Scientist: This site mixes exposed greasy side chains with charged and hydroxyl groups, spread over strands and loops. How does a helical minibinder satisfy both kinds of chemistry? The target is a DUF3558 domain-containing protein from Saccharomonospora glauca.

Target sequence: MVLASGMLITGCSLFQSSRSIEPCDLLSSSELSSFGNYGSPERTSRSNYKECTWRNSTTEPFLNTVMPQVGVRVSPDTRFQSQVTGQTADGRPLKERQTDATCTVTLSVFKKPTRKKKGIVEISVAMPDPKDNCVTAHKLADIVSPKLY

Starting binder: MSPIAQRLAELRETLRRLVRRWRFIRENAGGSAAGVRLQDQLRERIYRTYYEIKYYEALERRQ

Co-folded model of the target and the binder:
């Protein structure tokens, strides 16, 4: 009998984790270039989230240090709330929150979140013309969504 | 002098004060959960003040 000893060990490395998602990897400079002239992103890491912010280099110098136009925050332990307001082009549930100054689109890390498959991505946008905020946030969400689970 | 110019001066002073406060919190408390929340709140007020300034600057140019 020839068989038996050559068994494939299927990888246990297929586990998907919200903690493995790096927010600065979710948007590339080429993906951002149609929305502005962005420099290198700033990374922030806290116990409950990681964040990446991009600033438009043509903004007034003092505002440029304070007011990033694009932010992506990954909160791996936060559950996606059920108040869905739409979906991405690839069908991922999303929630939009607009203020006078910003628009934030929240995505679940998993298309079908559960108690154990949790985590959210928040995409925050503050464009020079605030009427462009939510359109831009949705466009960025459509770029990010296929890179999630 | 003009009401638009006076409003712009007030808004610019408000913006400067908010930015100083945001910077202070970031440098002294930015790693704590409460400090992060306050920074986010200050950032929203800064954005709102900035856009209001741009609105009145556009009105001033049309006079």
């Amino acid at each position: 009998m020839v068989l038996a000893s050559g068994m494939l060990i299927t990888g246990c490395s297929l586990f998907q984790s919200s903690r493995s998602i790096e927010p600065c990897d979710l948007l590339s400079s080429s993906e951002l270039s149609s929305f502005g002239n962005y420099g290198s992103p700033e990374r922030t890491s806290r116990s409950n989230y990681k964040e990446c912010t991009w600033r438009n280099s043509t903004t007034e110098p003092f505002l440029n240090t304070v007011m990033p136009q694009v932010g992506v925050r990954v909160s791996p332990d936060t559950r996606f709330q059920s108040q869905v307001t739409g979906q991405t082009a690839d069908g991922r549930p999303l929630k939009e929150r607009q203020t006078d100054a910003t628009c934030t689109v929240t995505l679940s890390v998993f298309k079908k979140p559960t108690r154990k498959k949790k985590g959210i991505v928040e995409i925050s946008v503050a464009m020079p013309d605030p009427k462009d905020n939510c359109v831009t946030a949705h466009k960025l969400a459509d770029i990010v969504s296929p890179k999630l689970y | 002098m003009s009401p638009i110019a006076q409003r712009l001066a007030e808004l610019r002073e408000t913006l400067r004060r908010l930015v100083r406060r945001w910077r202070f919190i970031r440098e002294n408390a930015g790693g704590s959960a409460a400090g992060v929340r306050l920074q986010d709140q200050l950032r929203e007020r800064i954005y709102r003040t900035y856009y209001e300034i741009k609105y009145y600057e556009a009105l001033e140019r049309r006079q």

Colleague: Each variant's binding is judged by how a structure prediction model rates its interface, so structures and outcomes alike are computed, not measured.

Scientist: The first candidate edits the binder's first helix: Trp22Tyr. What happens?

Colleague: Predicted binding is unchanged. Tryptophan grazes the target's Thr65, while tyrosine rests against its Val66, apparently an even trade. We keep the starting design.

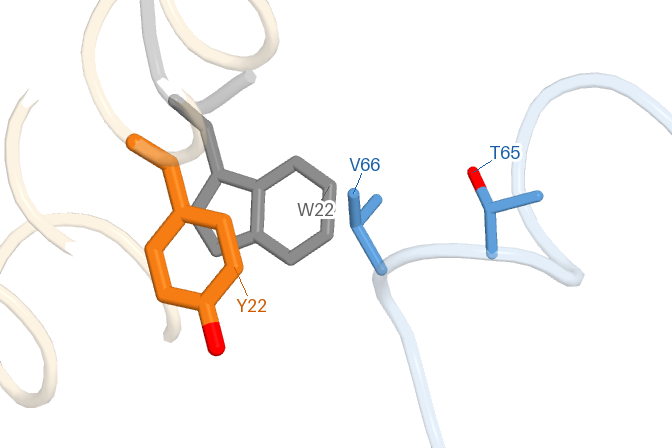
Trp22Tyr near target Thr65 and Val66, with the old side chain gray, the new one orange and target residues blue. Throughout, dashed lines are the polar contacts of just the one model drawn; the description keeps to bonds found in a majority of the models.

Scientist: And Val19Ala with Glu44Met?

Colleague: Computed binding goes down, and the model cannot place this binder reliably. Val19 originally lies against target Val66, and Glu44, on the second helix, hydrogen-bonds to target Thr99 and Thr102. Alanine offers less surface and methionine is a weak hydrogen-bond partner, so either could be responsible.

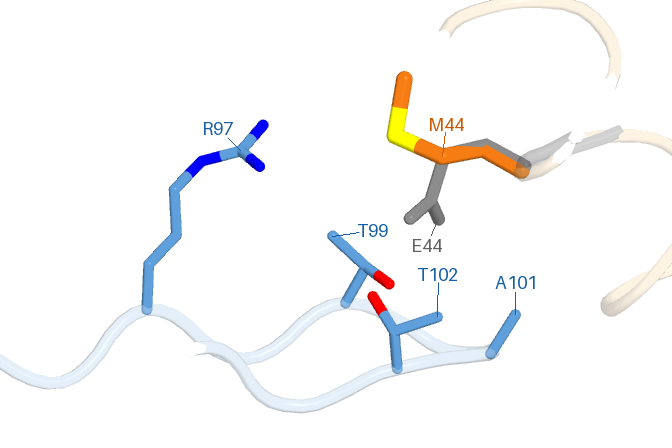
Glu44Met, laid onto the earlier design's pose, near target Thr99 and Thr102.

Scientist: What about Tyr51Lys and Lys54Asn, both on the second helix?

Colleague: That candidate is a poorer predicted binder, with no dependable placement. Tyr51 sits against the target's Ala101, Met127, Pro128 and Pro130 and hydrogen-bonds to the Met127 backbone, whereas Lys54 only brushes target Glu60. I suspect the lost ring, but the edits are not separated.

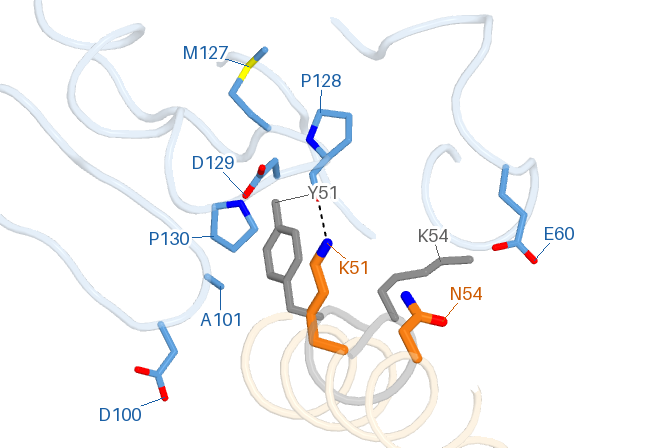
Tyr51Lys and Lys54Asn with target Glu60, Ala101, Met127 and Pro130.

Scientist: Further along that helix, Glu57Gln?

Colleague: Predicted binding improves greatly, making this the running best. The glutamate has no lasting contact, and glutamine just reaches target Glu60. So faint a touch hardly explains the gain, though removing a negative charge near Glu60 may relieve repulsion.

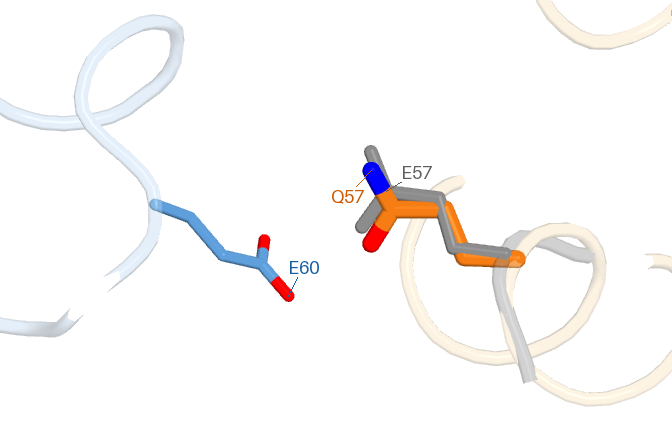
Glu57Gln near target Glu60, with the old binder laid onto the new pose.

Scientist: How does Tyr47Phe fare on top of that?

Colleague: It comes out ahead in the prediction and is carried forward. Either ring nestles mid-interface against the target's Met67, Thr102 and Ala126, with phenylalanine exchanging target Pro68 for Gln69. The tyrosine shows no hydrogen bond to the target, so dropping its hydroxyl may avoid burying an unpaired polar group.

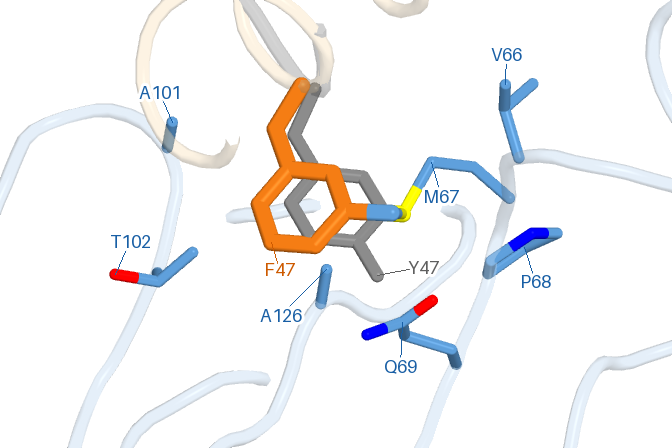
Tyr47Phe among target Met67, Pro68, Gln69, Thr102 and Ala126.

Scientist: What does Glu44Asp do?

Colleague: Computed binding falls sharply, and the binder's position becomes uncertain. Glutamate hydrogen-bonds to target Thr99 and Thr102, despite the like charge of target Asp100 nearby. Aspartate keeps the charge with less reach, which may not suit this design, but no reliable structure confirms that.

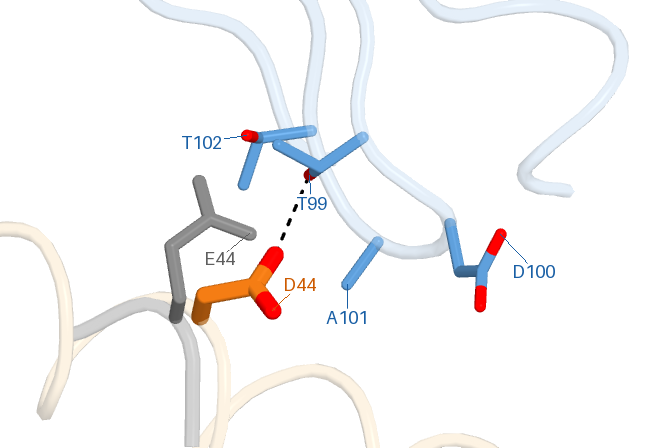
Glu44Asp beside target Thr99, Asp100 and Thr102.

Scientist: And next door, Arg43Lys?

Colleague: The prediction stays about level, so arginine remains. It forms a salt bridge with target Glu51 but lies near the positive target Arg73. Lysine instead hydrogen-bonds to target Gln69, and binder Glu44 no longer sits close to target Asp100. The gains and losses seem to cancel.

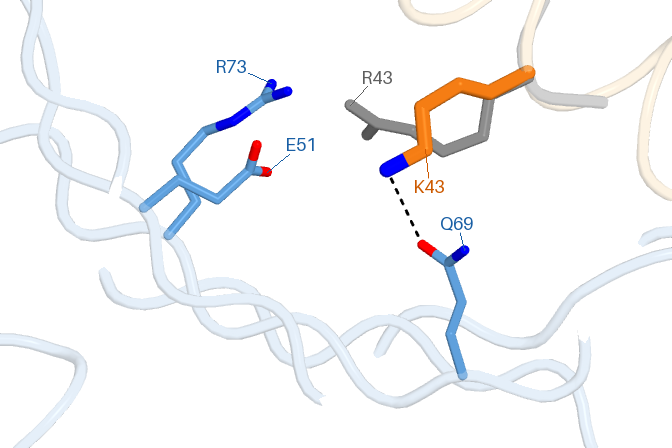
Arg43Lys with target Glu51, Gln69 and Arg73.

Scientist: Back on the first helix, Trp22Lys with Arg26Phe?

Colleague: This is a better predicted binder and the new running best. Trp22, by now only skimming target Arg55, gives way to a lysine without persistent contacts. Phe26 gives up arginine's salt bridge to target Glu42 and leans against target Thr44 and Arg46, keeping a backbone hydrogen bond to the latter. Neither edit can take the credit alone.

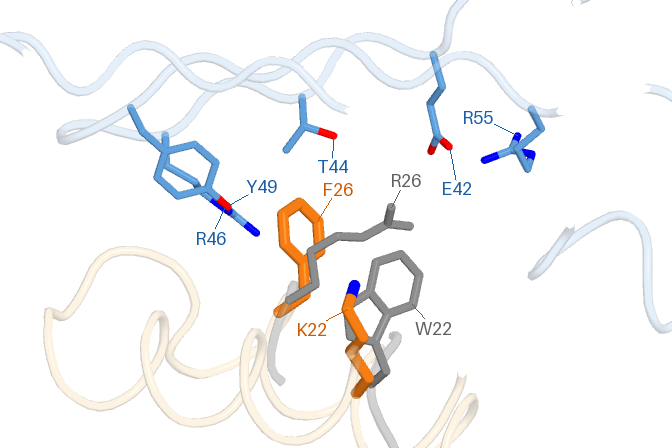
Arg26Phe and Trp22Lys with target Glu42, Thr44, Arg46 and Arg55.

Scientist: What of Val36Thr, early in the second helix?

Colleague: Predicted binding holds steady, and valine stays. Its contact with target Tyr49 is replaced by a hydrogen bond from the similarly shaped threonine to target Asn48, while binder Tyr50 picks up target Met67. Either chemistry seems acceptable here.

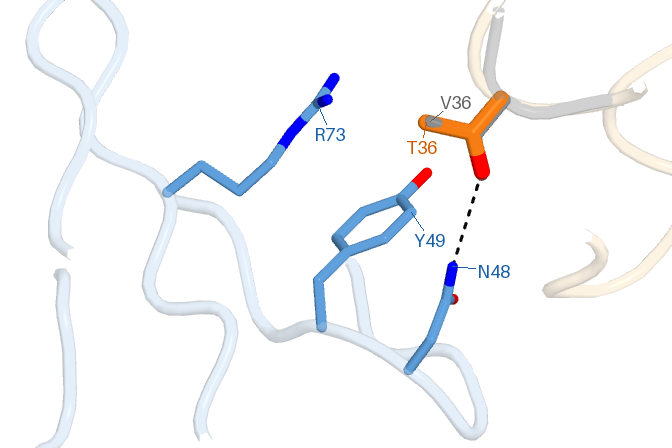
Val36Thr near target Asn48 and Tyr49.

Scientist: And Leu15Tyr, on the first helix?

Colleague: It comes out behind. Leucine fits against the target's Phe62 and Val66. Tyrosine keeps those and adds target Leu63, including a hydrogen bond to its backbone. The contacts don't explain the decline, though the larger ring may fit this greasy loop less comfortably.

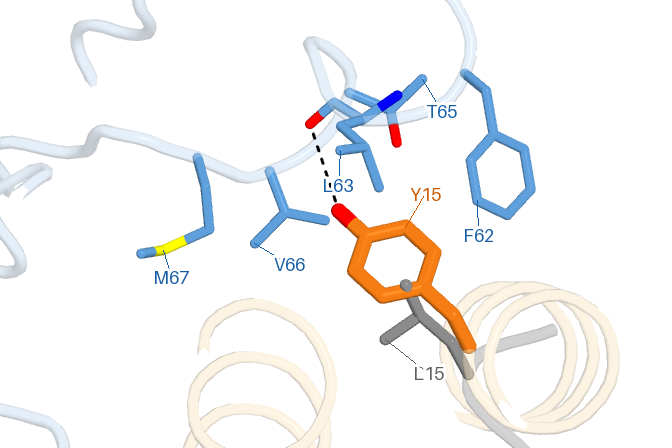
Leu15Tyr against target Phe62, Leu63 and Val66.

Scientist: How about Tyr51Met alone?

Colleague: Predicted binding is greatly reduced. Methionine keeps target Ala101 and reaches target Met67, but loses target Pro130 and the hydrogen bond to the target's Met127 backbone. Binder Tyr50 also shifts from target Pro68 to Met67. Grease alone seems insufficient where tyrosine supplies a flat ring and a hydroxyl.

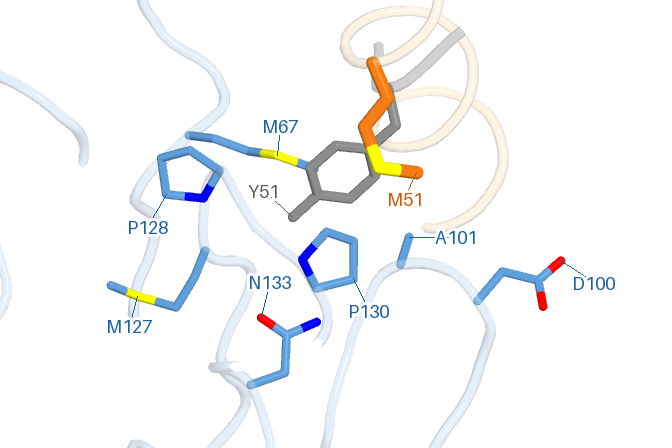
Tyr51Met with target Met67, Ala101, Met127 and Pro130.

Scientist: What does Glu44Asp do on the present running best?

Colleague: This time computed binding goes up, and the edit is kept. Aspartate preserves the hydrogen bonds to target Thr99 and Thr102, although it sits near target Asp100. Binder Arg43 gains a hydrogen bond to target Ser124 and binder Tyr50 meets target Met67. Against that, binder Lys54 loses a salt bridge to target Glu60, and binder Asp40 nears the like-charged target Glu122. Only Trp22Lys and Arg26Phe distinguish this from the earlier attempt, so the effect seems to depend on context, though the contacts don't show how.

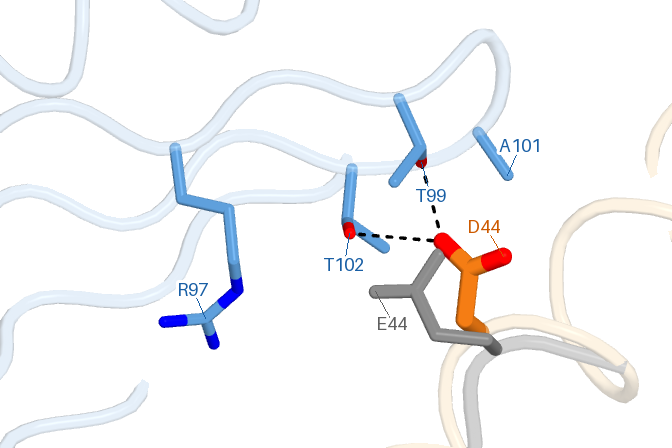
Glu44Asp beside target Thr99, Ala101 and Thr102.

Scientist: And Glu27Asp with Tyr51Glu?

Colleague: That is a far poorer predicted binder, with no trustworthy docking. Glu27, on the first helix, merely grazes target Arg46. The likelier cause is putting a charge in place of the ring against target Ala101 and Pro130, which fits the other replacements of Tyr51, though Glu27Asp could contribute.

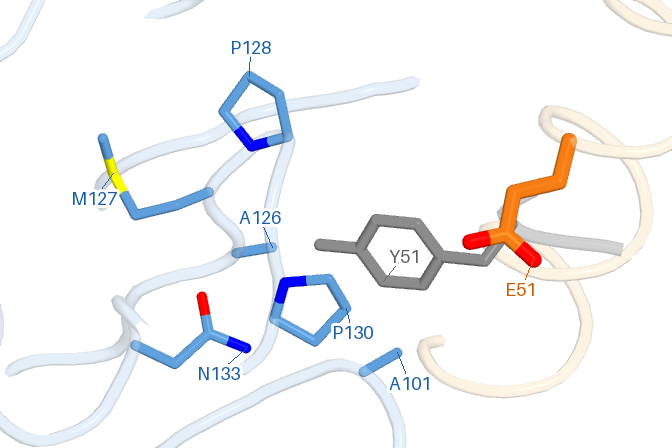
Tyr51Glu near target Ala101, Met127 and Pro130.

Scientist: What about Phe26Val?

Colleague: Computed binding barely moves, so phenylalanine stays. Valine loses the side-chain contacts with target Thr44 and Arg46 but retains the backbone hydrogen bond, and binder Gln39 gains a hydrogen bond to target Tyr49. The ring looks dispensable, which cautions against crediting it for the earlier gain.

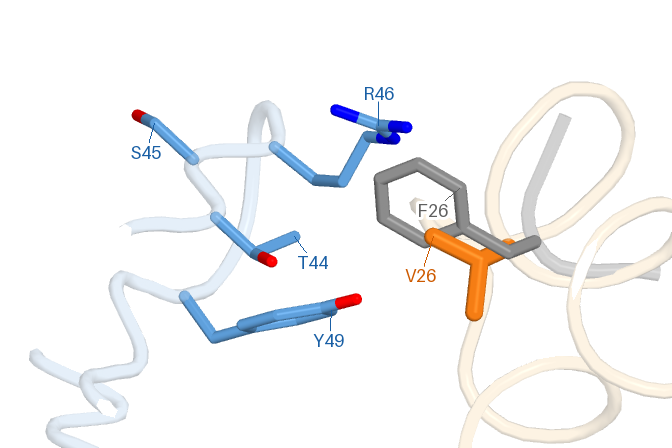
Phe26Val near target Thr44, Arg46 and Tyr49.

Scientist: And Asp44Ser?

Colleague: It falls far behind in the prediction, and the model finds no convincing arrangement. Serine may be too short, or too weak an acceptor, to replace the carboxylate at target Thr99 and Thr102. Removing the charge beside target Asp100 apparently doesn't compensate.

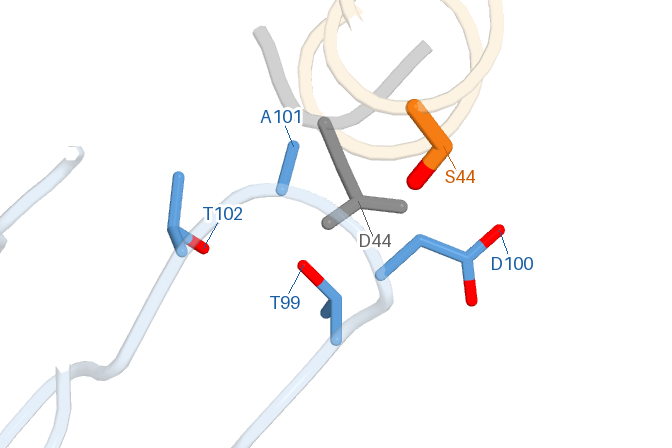
Asp44Ser beside target Thr99, Asp100 and Thr102.

Scientist: One helical turn earlier, Asp40Asn?

Colleague: Predicted binding is reduced. The salt bridge to target Arg73 becomes a neutral hydrogen bond, binder Arg43 loses its bond to target Ser124, and several packing contacts shuffle. The attraction to Arg73 probably outweighs any repulsion from target Glu122.

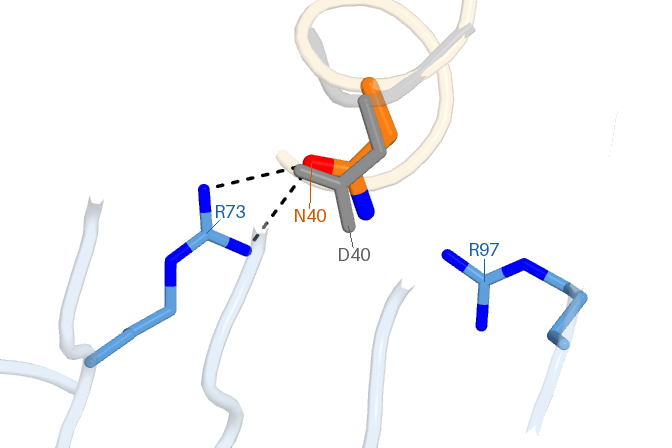
Asp40Asn with target Arg73 and Arg97.

Scientist: Which design is best overall?

Colleague: The one carrying Trp22Lys, Arg26Phe, Glu44Asp, Tyr47Phe and Glu57Gln. It is a far better predicted binder than the start, with a confidently modelled interface.

Final binder: MSPIAQRLAELRETLRRLVRRKRFIFENAGGSAAGVRLQDQLRDRIFRTYYEIKYYQALERRQ

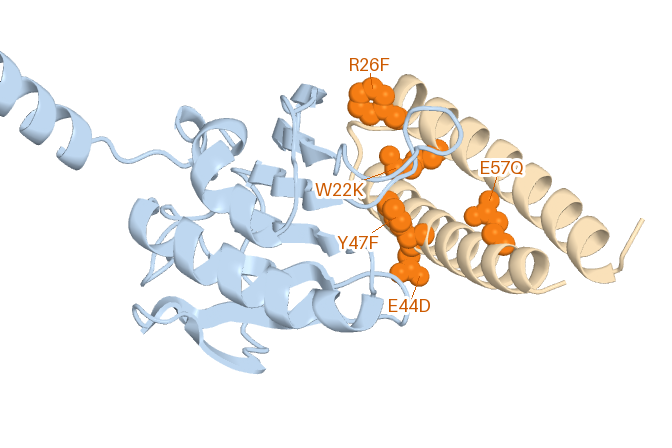
The whole final complex, with the target pale blue, the binder pale orange and the side chains that differ from the start as orange spheres.

Scientist: So what does this target want from a binder?

Colleague: The predictions favor a second helix combining rings with well-placed acids. On the binder, that means Tyr51 against target Pro130 and the Met127 backbone, and phenylalanine rather than tyrosine at 47, beside target Met67 and Ala126. They favor Asp40 opposite target Arg73, and a carboxylate at 44 for target Thr99 and Thr102, its preferred length depending on the rest of the binder. Neutral glutamine suits position 57, near target Glu60.

Binder Leu15, Val19, Ile46, Tyr50 and Ile53 cover the greasy target loop from Phe62 to Pro68, though only Leu15 is probed alone. Binder positions 22, 26, 36 and 43 each tolerate a swap. The predictions argue against replacing Tyr51, putting tyrosine at 15, neutralizing 40 or 44, or leaving glutamate at 57.